The starting design was a nanobody against a HigA-family addiction module antidote protein from Brevundimonas.

Target sequence: MKRVVYPDRIQYRWTETDQVAKLAFPAHPGEIIRDEVLPAFGLSIVEVADALNVARPGFNNMLNGKRALTHEMALKIEAAFGVSAEMLTVAQNEYDLARARSRAREITAGIRKRAPFAA

Starting nanobody: QVQLQESGGGLVQAGGSLRLSCVASGRSISDDLMVWFRQAPGKERKFVAAIMTDIINYAESVKGRFTISRDNAKNTVHLQMNSLKPEDTAVYYCHSIDFRRGASYWGKGTQVTVSS

This is the structural model for those sequences.
Amino acid sequence: MKRVVYPDRIQYRWTETDQVAKLAFPAHPGEIIRDEVLPAFGLSIVEVADALNVARPGFNNMLNGKRALTHEMALKIEAAFGVSAEMLTVAQNEYDLARARSRAREITAGIRKRAPFAA
Amino acid sequence: QVQLQESGGGLVQAGGSLRLSCVASGRSISDDLMVWFRQAPGKERKFVAAIMTDIINYAESVKGRFTISRDNAKNTVHLQMNSLKPEDTAVYYCHSIDFRRGASYWGKGTQVTVSS
């Protein structure tokens, strides 16, 4: 039996509501694919990299959260597996924005409010 | 808050059928990876079936007997279990992976007992 048991690798990120979890530290979509999706469907990294016609090192980096799940990658995953490219890109965007917000003071240093532009 | 509630378990004779339901509240599960697991006493939780979009997978031990399905209008996932065997006796858990938030949820489980 190849798909007998897999552990829950995603720690409980919230205990209360979607709003709390949306503000918490969302996981990188690559890590969700690695830890939940591939095991649920009995797929190996090699099988998926071959199906997507992508190099294994770059694909591994994405699955480890070290590279973004790009729009091109999202389209490839959708074409091969039917998983929504929109969902994948939203997940990556949520991750990226959450990380950027943790550095908001640094990123927005020196930015001042400006008057609206003329129509 | 997000909750998953399983129902439909019970005692049934071998060869019988049960239909499990997992109803979600607090958020839509239409885009989630939804998984059924089962756990016999003293054993680890074992994969039973998964559904995401149109992709479905089953553990080999239940193929041809169990059918996973989703009713997005009712925010519900089902597991139709036919030709039940004593070895199907377990607590069945619904598991939801929220891809957008990178989080997961577990139901409390429903007992299925199959007698000889």

Both chains are numbered sequentially, without an antibody numbering scheme. All structures and binding effects were computed, and would need to be confirmed by experiment.

The nanobody sat on a largely nonpolar, helical surface. Its CDR3 residue F99 lay among target P29, I32, I33, V37, M87, L88 and A91, while L33 in CDR1 and A50, M52, I55 and N57 in CDR2 surrounded target F41. Each round modified the best design so far, called the reference, which was initially this nanobody.

## Round 1

The changes were L to W at position 33 and G to V at 102. L33 had packed against target E36, V37, A40 and F41, while G102, in CDR3, grazed target A27 and I32.

The variant was predicted to keep the affinity of the reference and was not retained. In a shifted pose, W33 met target V37, F41 and V83, and V102 gained packing around target P29. Binder A50, M52 and I55 lost target F41, perhaps cancelling those gains.

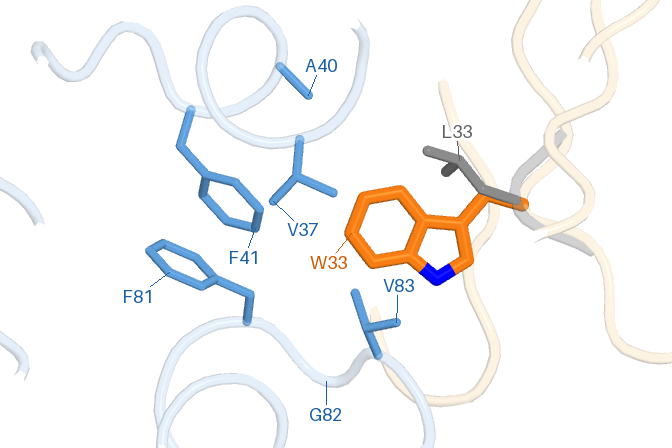
L to W at 33 near target V37, F41 and V83, with the old side chain gray, the new one orange and target residues blue. Throughout, dashed lines are the polar contacts of just the one model drawn; the discussion ignores those that don't recur across predictions.

## Round 2

This round combined G to L at position 26, F to Y at 99 and G to D at 102. G26, in CDR1, had no stable contact, F99 occupied the nonpolar pocket, and G102 lay at its edge.

The variant showed much poorer predicted binding, and no reliable pose emerged. Burying a hydroxyl at 99 or placing a charge at 102 may have been costly, but the changes were not separated.

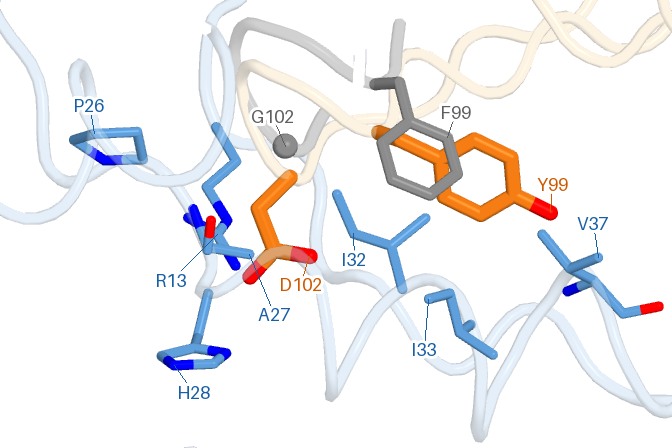
F to Y at 99 and G to D at 102, overlaid on the reference pose near target A27, I32, I33 and V37.

## Round 3

The changes were R to P at position 27, I to V at 97 and G to S at 102. R27, in CDR1, made no lasting contact, I97, in CDR3, rested on target E36, and G102 skimmed target A27 and I32.

The variant roughly tied with the reference on predicted affinity and was set aside. V97 kept target E36, S102 hydrogen-bonded to the backbone of target A27, and a shift brought the framework against target V4 and V5. The added contacts brought no evident benefit.

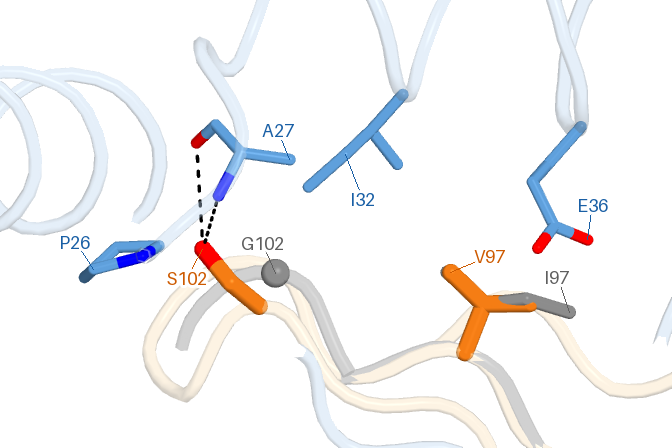
G to S at 102 and I to V at 97, beside target P26, A27, I32 and E36.

## Round 4

L to A at position 33 accompanied two CDR3 changes, A to Y at 103 and Y to F at 105. L33 had covered target E36, V37, A40 and F41, A103 had no regular partner, and Y105 brushed target A21.

The computed effect on binding was a large reduction, with no dependable pose. Shortening L33 plausibly left a gap in the nonpolar interface, although the CDR3 changes could also have contributed.

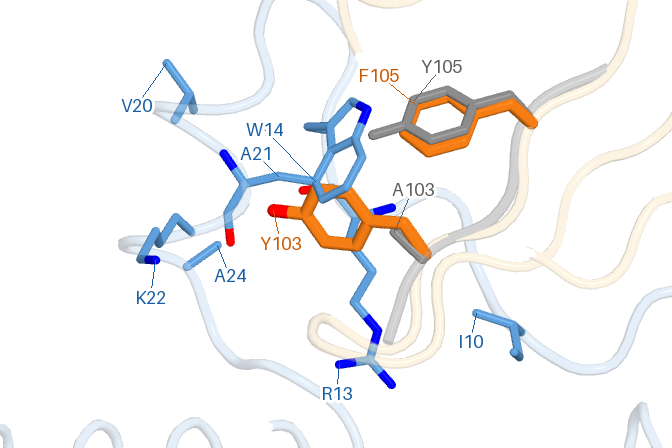
A to Y at 103 and Y to F at 105, overlaid on the reference pose near target R13, W14 and A21.

## Round 5

The changes were I to E at position 56 and F to W at 99. I56, in CDR2, had only grazed target F41, whereas F99 sat in the pocket around target I33 and L88.

The expected effect on affinity was strongly beneficial, and the variant became the reference. W99 packed against target I32, I33, V37, V83, M87 and L88. E56 formed a salt bridge with target R3 and a backbone hydrogen bond with target V4. As the pose shifted, binder T53 hydrogen-bonded to the backbone of target F81, and binder R100 paired with target E94. The larger ring may have filled the pocket better, though this round alone could not apportion the gain.

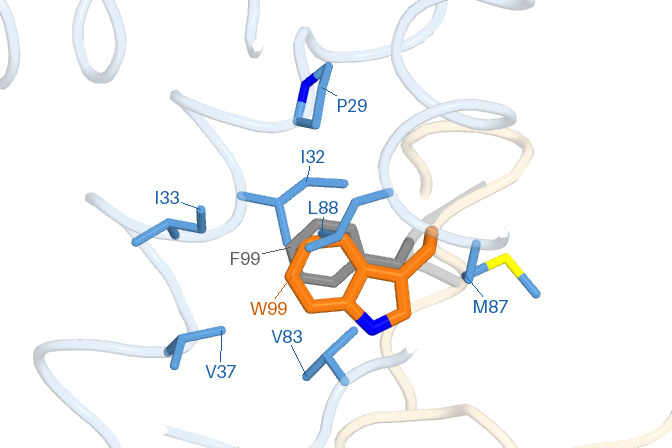
F to W at 99, among target I32, I33, V37, V83, M87 and L88.

## Round 6

This round combined E to T at position 56, N to R at 57 and I to F at 97. E56 had engaged target R3 and V4, N57 had packed on target F41 and hydrogen-bonded to the backbone of target A40, and I97 had touched target E36.

Predicted binding suffered greatly. T56 lost the salt bridge, R57 bonded to the backbone of target P39 and A40, and F97 reached target I32 as well as E36. The pose moved, parting binder L33 from target V37 and binder G102 from target A27. Either the lost charge pair or the bulk at 97 could have been responsible.

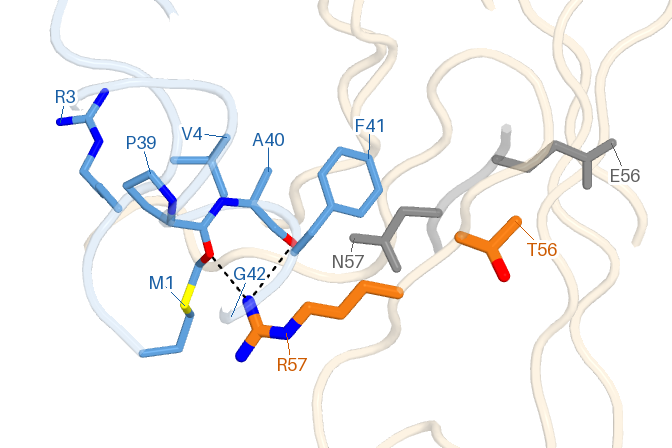
N to R at 57 and E to T at 56, near target R3, P39, A40 and F41.

## Round 7

E to T at position 56 and N to R at 57 were repeated with I97 intact, again replacing the residues that contacted target R3, V4, A40 and F41.

The variant was expected to match the affinity of the reference, which stayed in place. T56 only skimmed target F41, while R57 bonded to the backbone of target P39 and A40 and formed a salt bridge with target D8. The comparison implicated F97 in the previous loss, probably because its ring was too bulky.

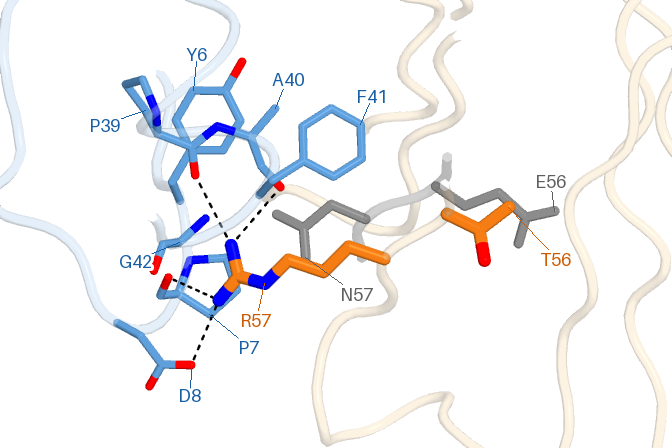
N to R at 57 and E to T at 56, near target D8, P39, A40 and F41.

## Round 8

The only change was I to L at position 97, which had packed against target E36.

The variant showed better predicted binding and became the reference. L97 still touched target E36, but the pose adjusted, letting binder D31 in CDR1 hydrogen-bond to the side chain and backbone of target S84. Binder L33 lost target V37, and binder G102 lost its bond to target A27. Leucine branches farther from the backbone than isoleucine, which may have allowed better seating.

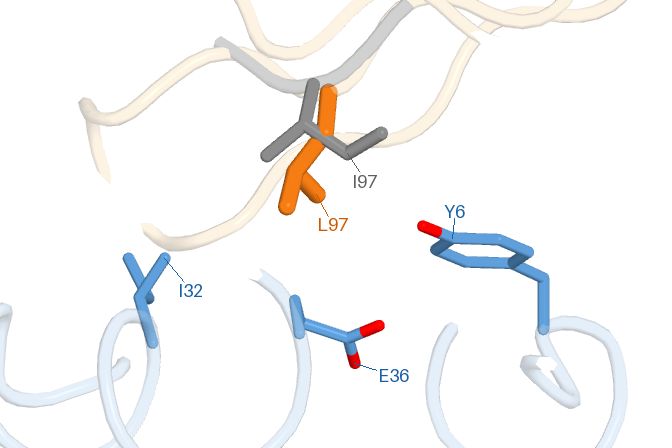
I to L at 97, beside target Y6, I32 and E36.

## Round 9

The change was M to Y at position 52, which had nestled among target V37, F41 and V83.

The variant lost heavily to the reference on predicted affinity and could not be placed with confidence. A rigid, hydroxyl-bearing ring probably could not fit where flexible methionine had.

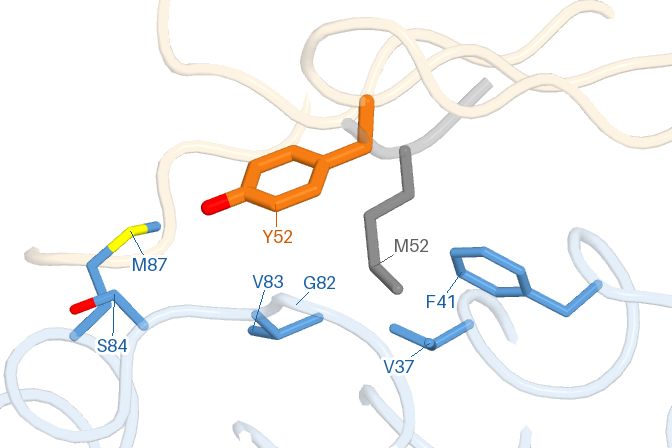
M to Y at 52, near target V37, F41, V83 and M87.

## Round 10

The change was L to R at position 33, then in contact with target E36, A40 and F41.

The modelled effect on binding was a steep reduction, without a credible pose. Although target E36 offered an opposite charge, the site was mostly nonpolar, and burying arginine there was probably costly.

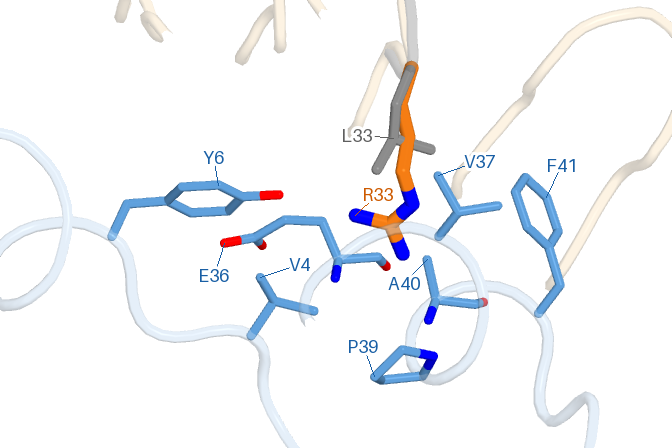
L to R at 33, overlaid on the reference pose near target E36, A40 and F41.

## Round 11

The changes were I to F at position 55 and D to Y at 98. I55 had leaned on target F41 and F81, and D98, in CDR3, had marginal contact with target M87.

Little effect on affinity was expected, and the reference stood. F55 kept the same partners and Y98 packed against target M87, suggesting that both sites had room for a ring.

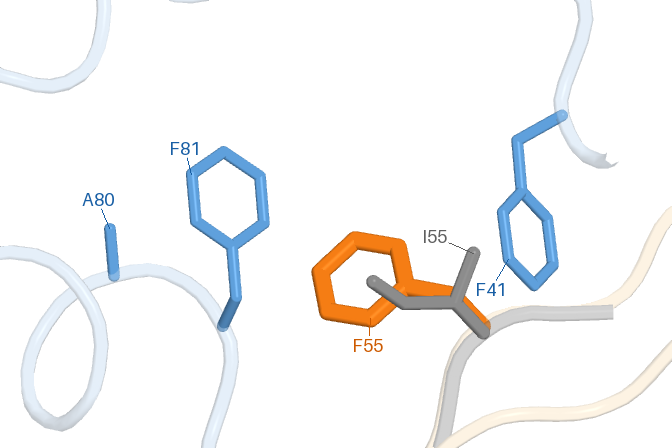
I to F at 55, beside target F41, A80 and F81.

## Round 12

The change was E to L at position 56. In the current reference, E56 no longer paired with target R3 and merely brushed target F41.

Predicted binding was essentially unaffected, and the change was not kept. L56 was equally peripheral, so the charge appeared dispensable.

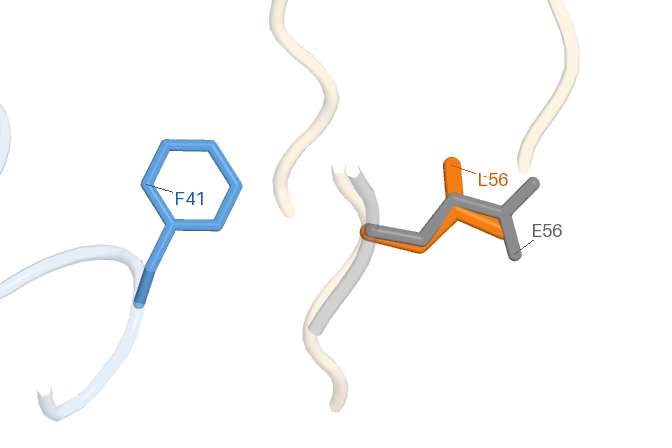
E to L at 56, near target F41.

## Round 13

The change was W to F at position 99, restoring the original residue. W99 had contacted target I32, I33, V37, V83, M87 and L88.

The variant was predicted to lose much of its affinity. F99 regained target P29 and A91 but lost V83, and binder D31 lost its hydrogen bonds to target S84. This isolated the value of tryptophan, which probably both filled the pocket and supported the pose that let CDR1 engage.

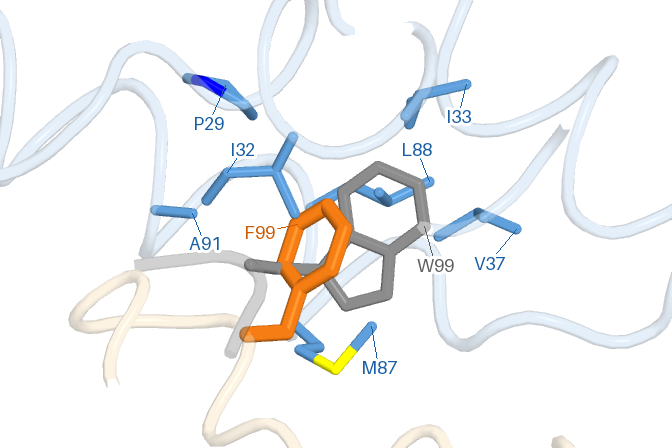
W to F at 99, among target P29, I33, V37, M87 and A91.

## Round 14

This round combined D to E at position 31, E to I at 56 and D to Y at 98. D31 had hydrogen-bonded to target S84 and packed against target V83 and M87. E56 and D98 lightly touched target F41 and M87, respectively.

The variant showed better computed binding and became the reference. E31 kept both bonds to target S84, I56 remained peripheral, and Y98 packed on target M87. Longer reach at 31 or added packing at 98 may have helped, but neither was isolated, and Y98 had brought no clear gain alongside F55.

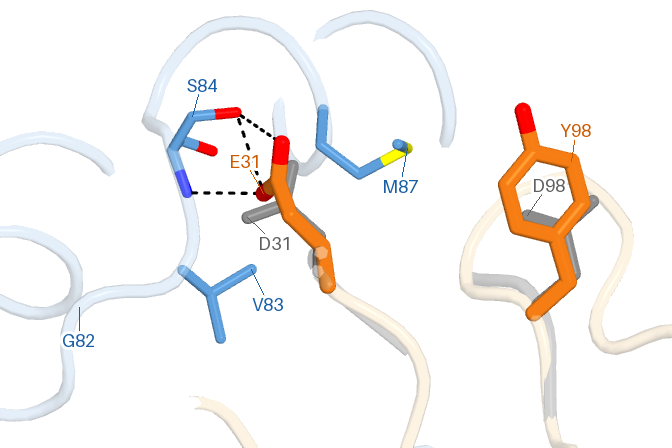
D to E at 31 and D to Y at 98, near target V83, S84 and M87.

## Round 15

The changes were A to P at position 50 and R to G at 101. A50 had touched target F41. R101, in CDR3, had packed on target P26 and hydrogen-bonded to the backbone of target A24 and A27.

The variant was about level with the reference on predicted affinity and was not adopted. P50 added contact with target A40, while G101 kept only the backbone bond to target A27. Either the arginine side chain mattered little or the changes offset each other.

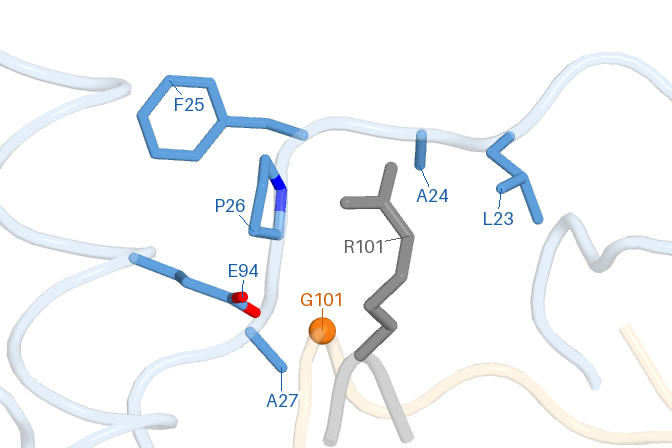
R to G at 101, beside target A24, P26 and A27.

## Round 16

The changes were L to P at position 33 and G to F at 102. L33 had packed against target E36, A40 and F41, and G102 had grazed target A27 and I32.

The predicted effect on binding was a large reduction, and no reliable pose was found. Proline may have distorted CDR1 and removed packing, or phenylalanine may have crowded the neighbouring target loop.

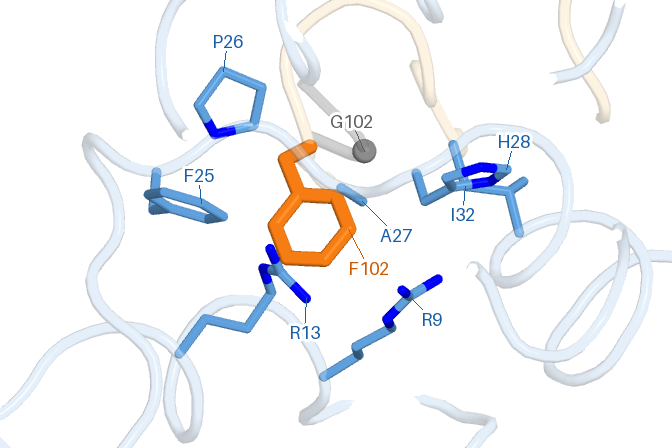
G to F at 102, overlaid on the reference pose near target P26, A27, H28 and I32.

## The resulting design

The best design came from round 14, with a confidently modelled interface and far better predicted binding than the start. It carried D to E at 31, I to L at 97, D to Y at 98 and F to W at 99, while position 56 had returned to isoleucine.

Final nanobody: QVQLQESGGGLVQAGGSLRLSCVASGRSISEDLMVWFRQAPGKERKFVAAIMTDIINYAESVKGRFTISRDNAKNTVHLQMNSLKPEDTAVYYCHSLYWRRGASYWGKGTQVTVSS

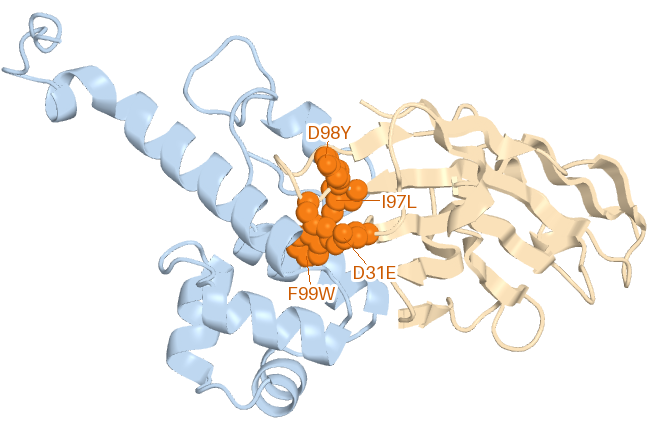
The final complex, with the target pale blue, the binder pale orange and side chains that differ from the start as orange spheres.

For this target, the predictions favored a closely fitted nonpolar core: tryptophan at binder position 99 in the pocket around target I33, V37 and L88, leucine at 97 against target E36, and L33 and M52 against target F41. Around it, the preferred design placed an acidic residue at 31 by target S84, Y98 on target M87, R100 opposite target E94, and T53 and N57 against the target backbone. Positions 55 and 56 appeared tolerant. The predictions argued against phenylalanine at 97 or 99, tyrosine at 52 and arginine at 33. Less certainly, because they came with other changes, they also disfavored alanine or proline at 33, tyrosine at 99, and aspartate or phenylalanine at 102.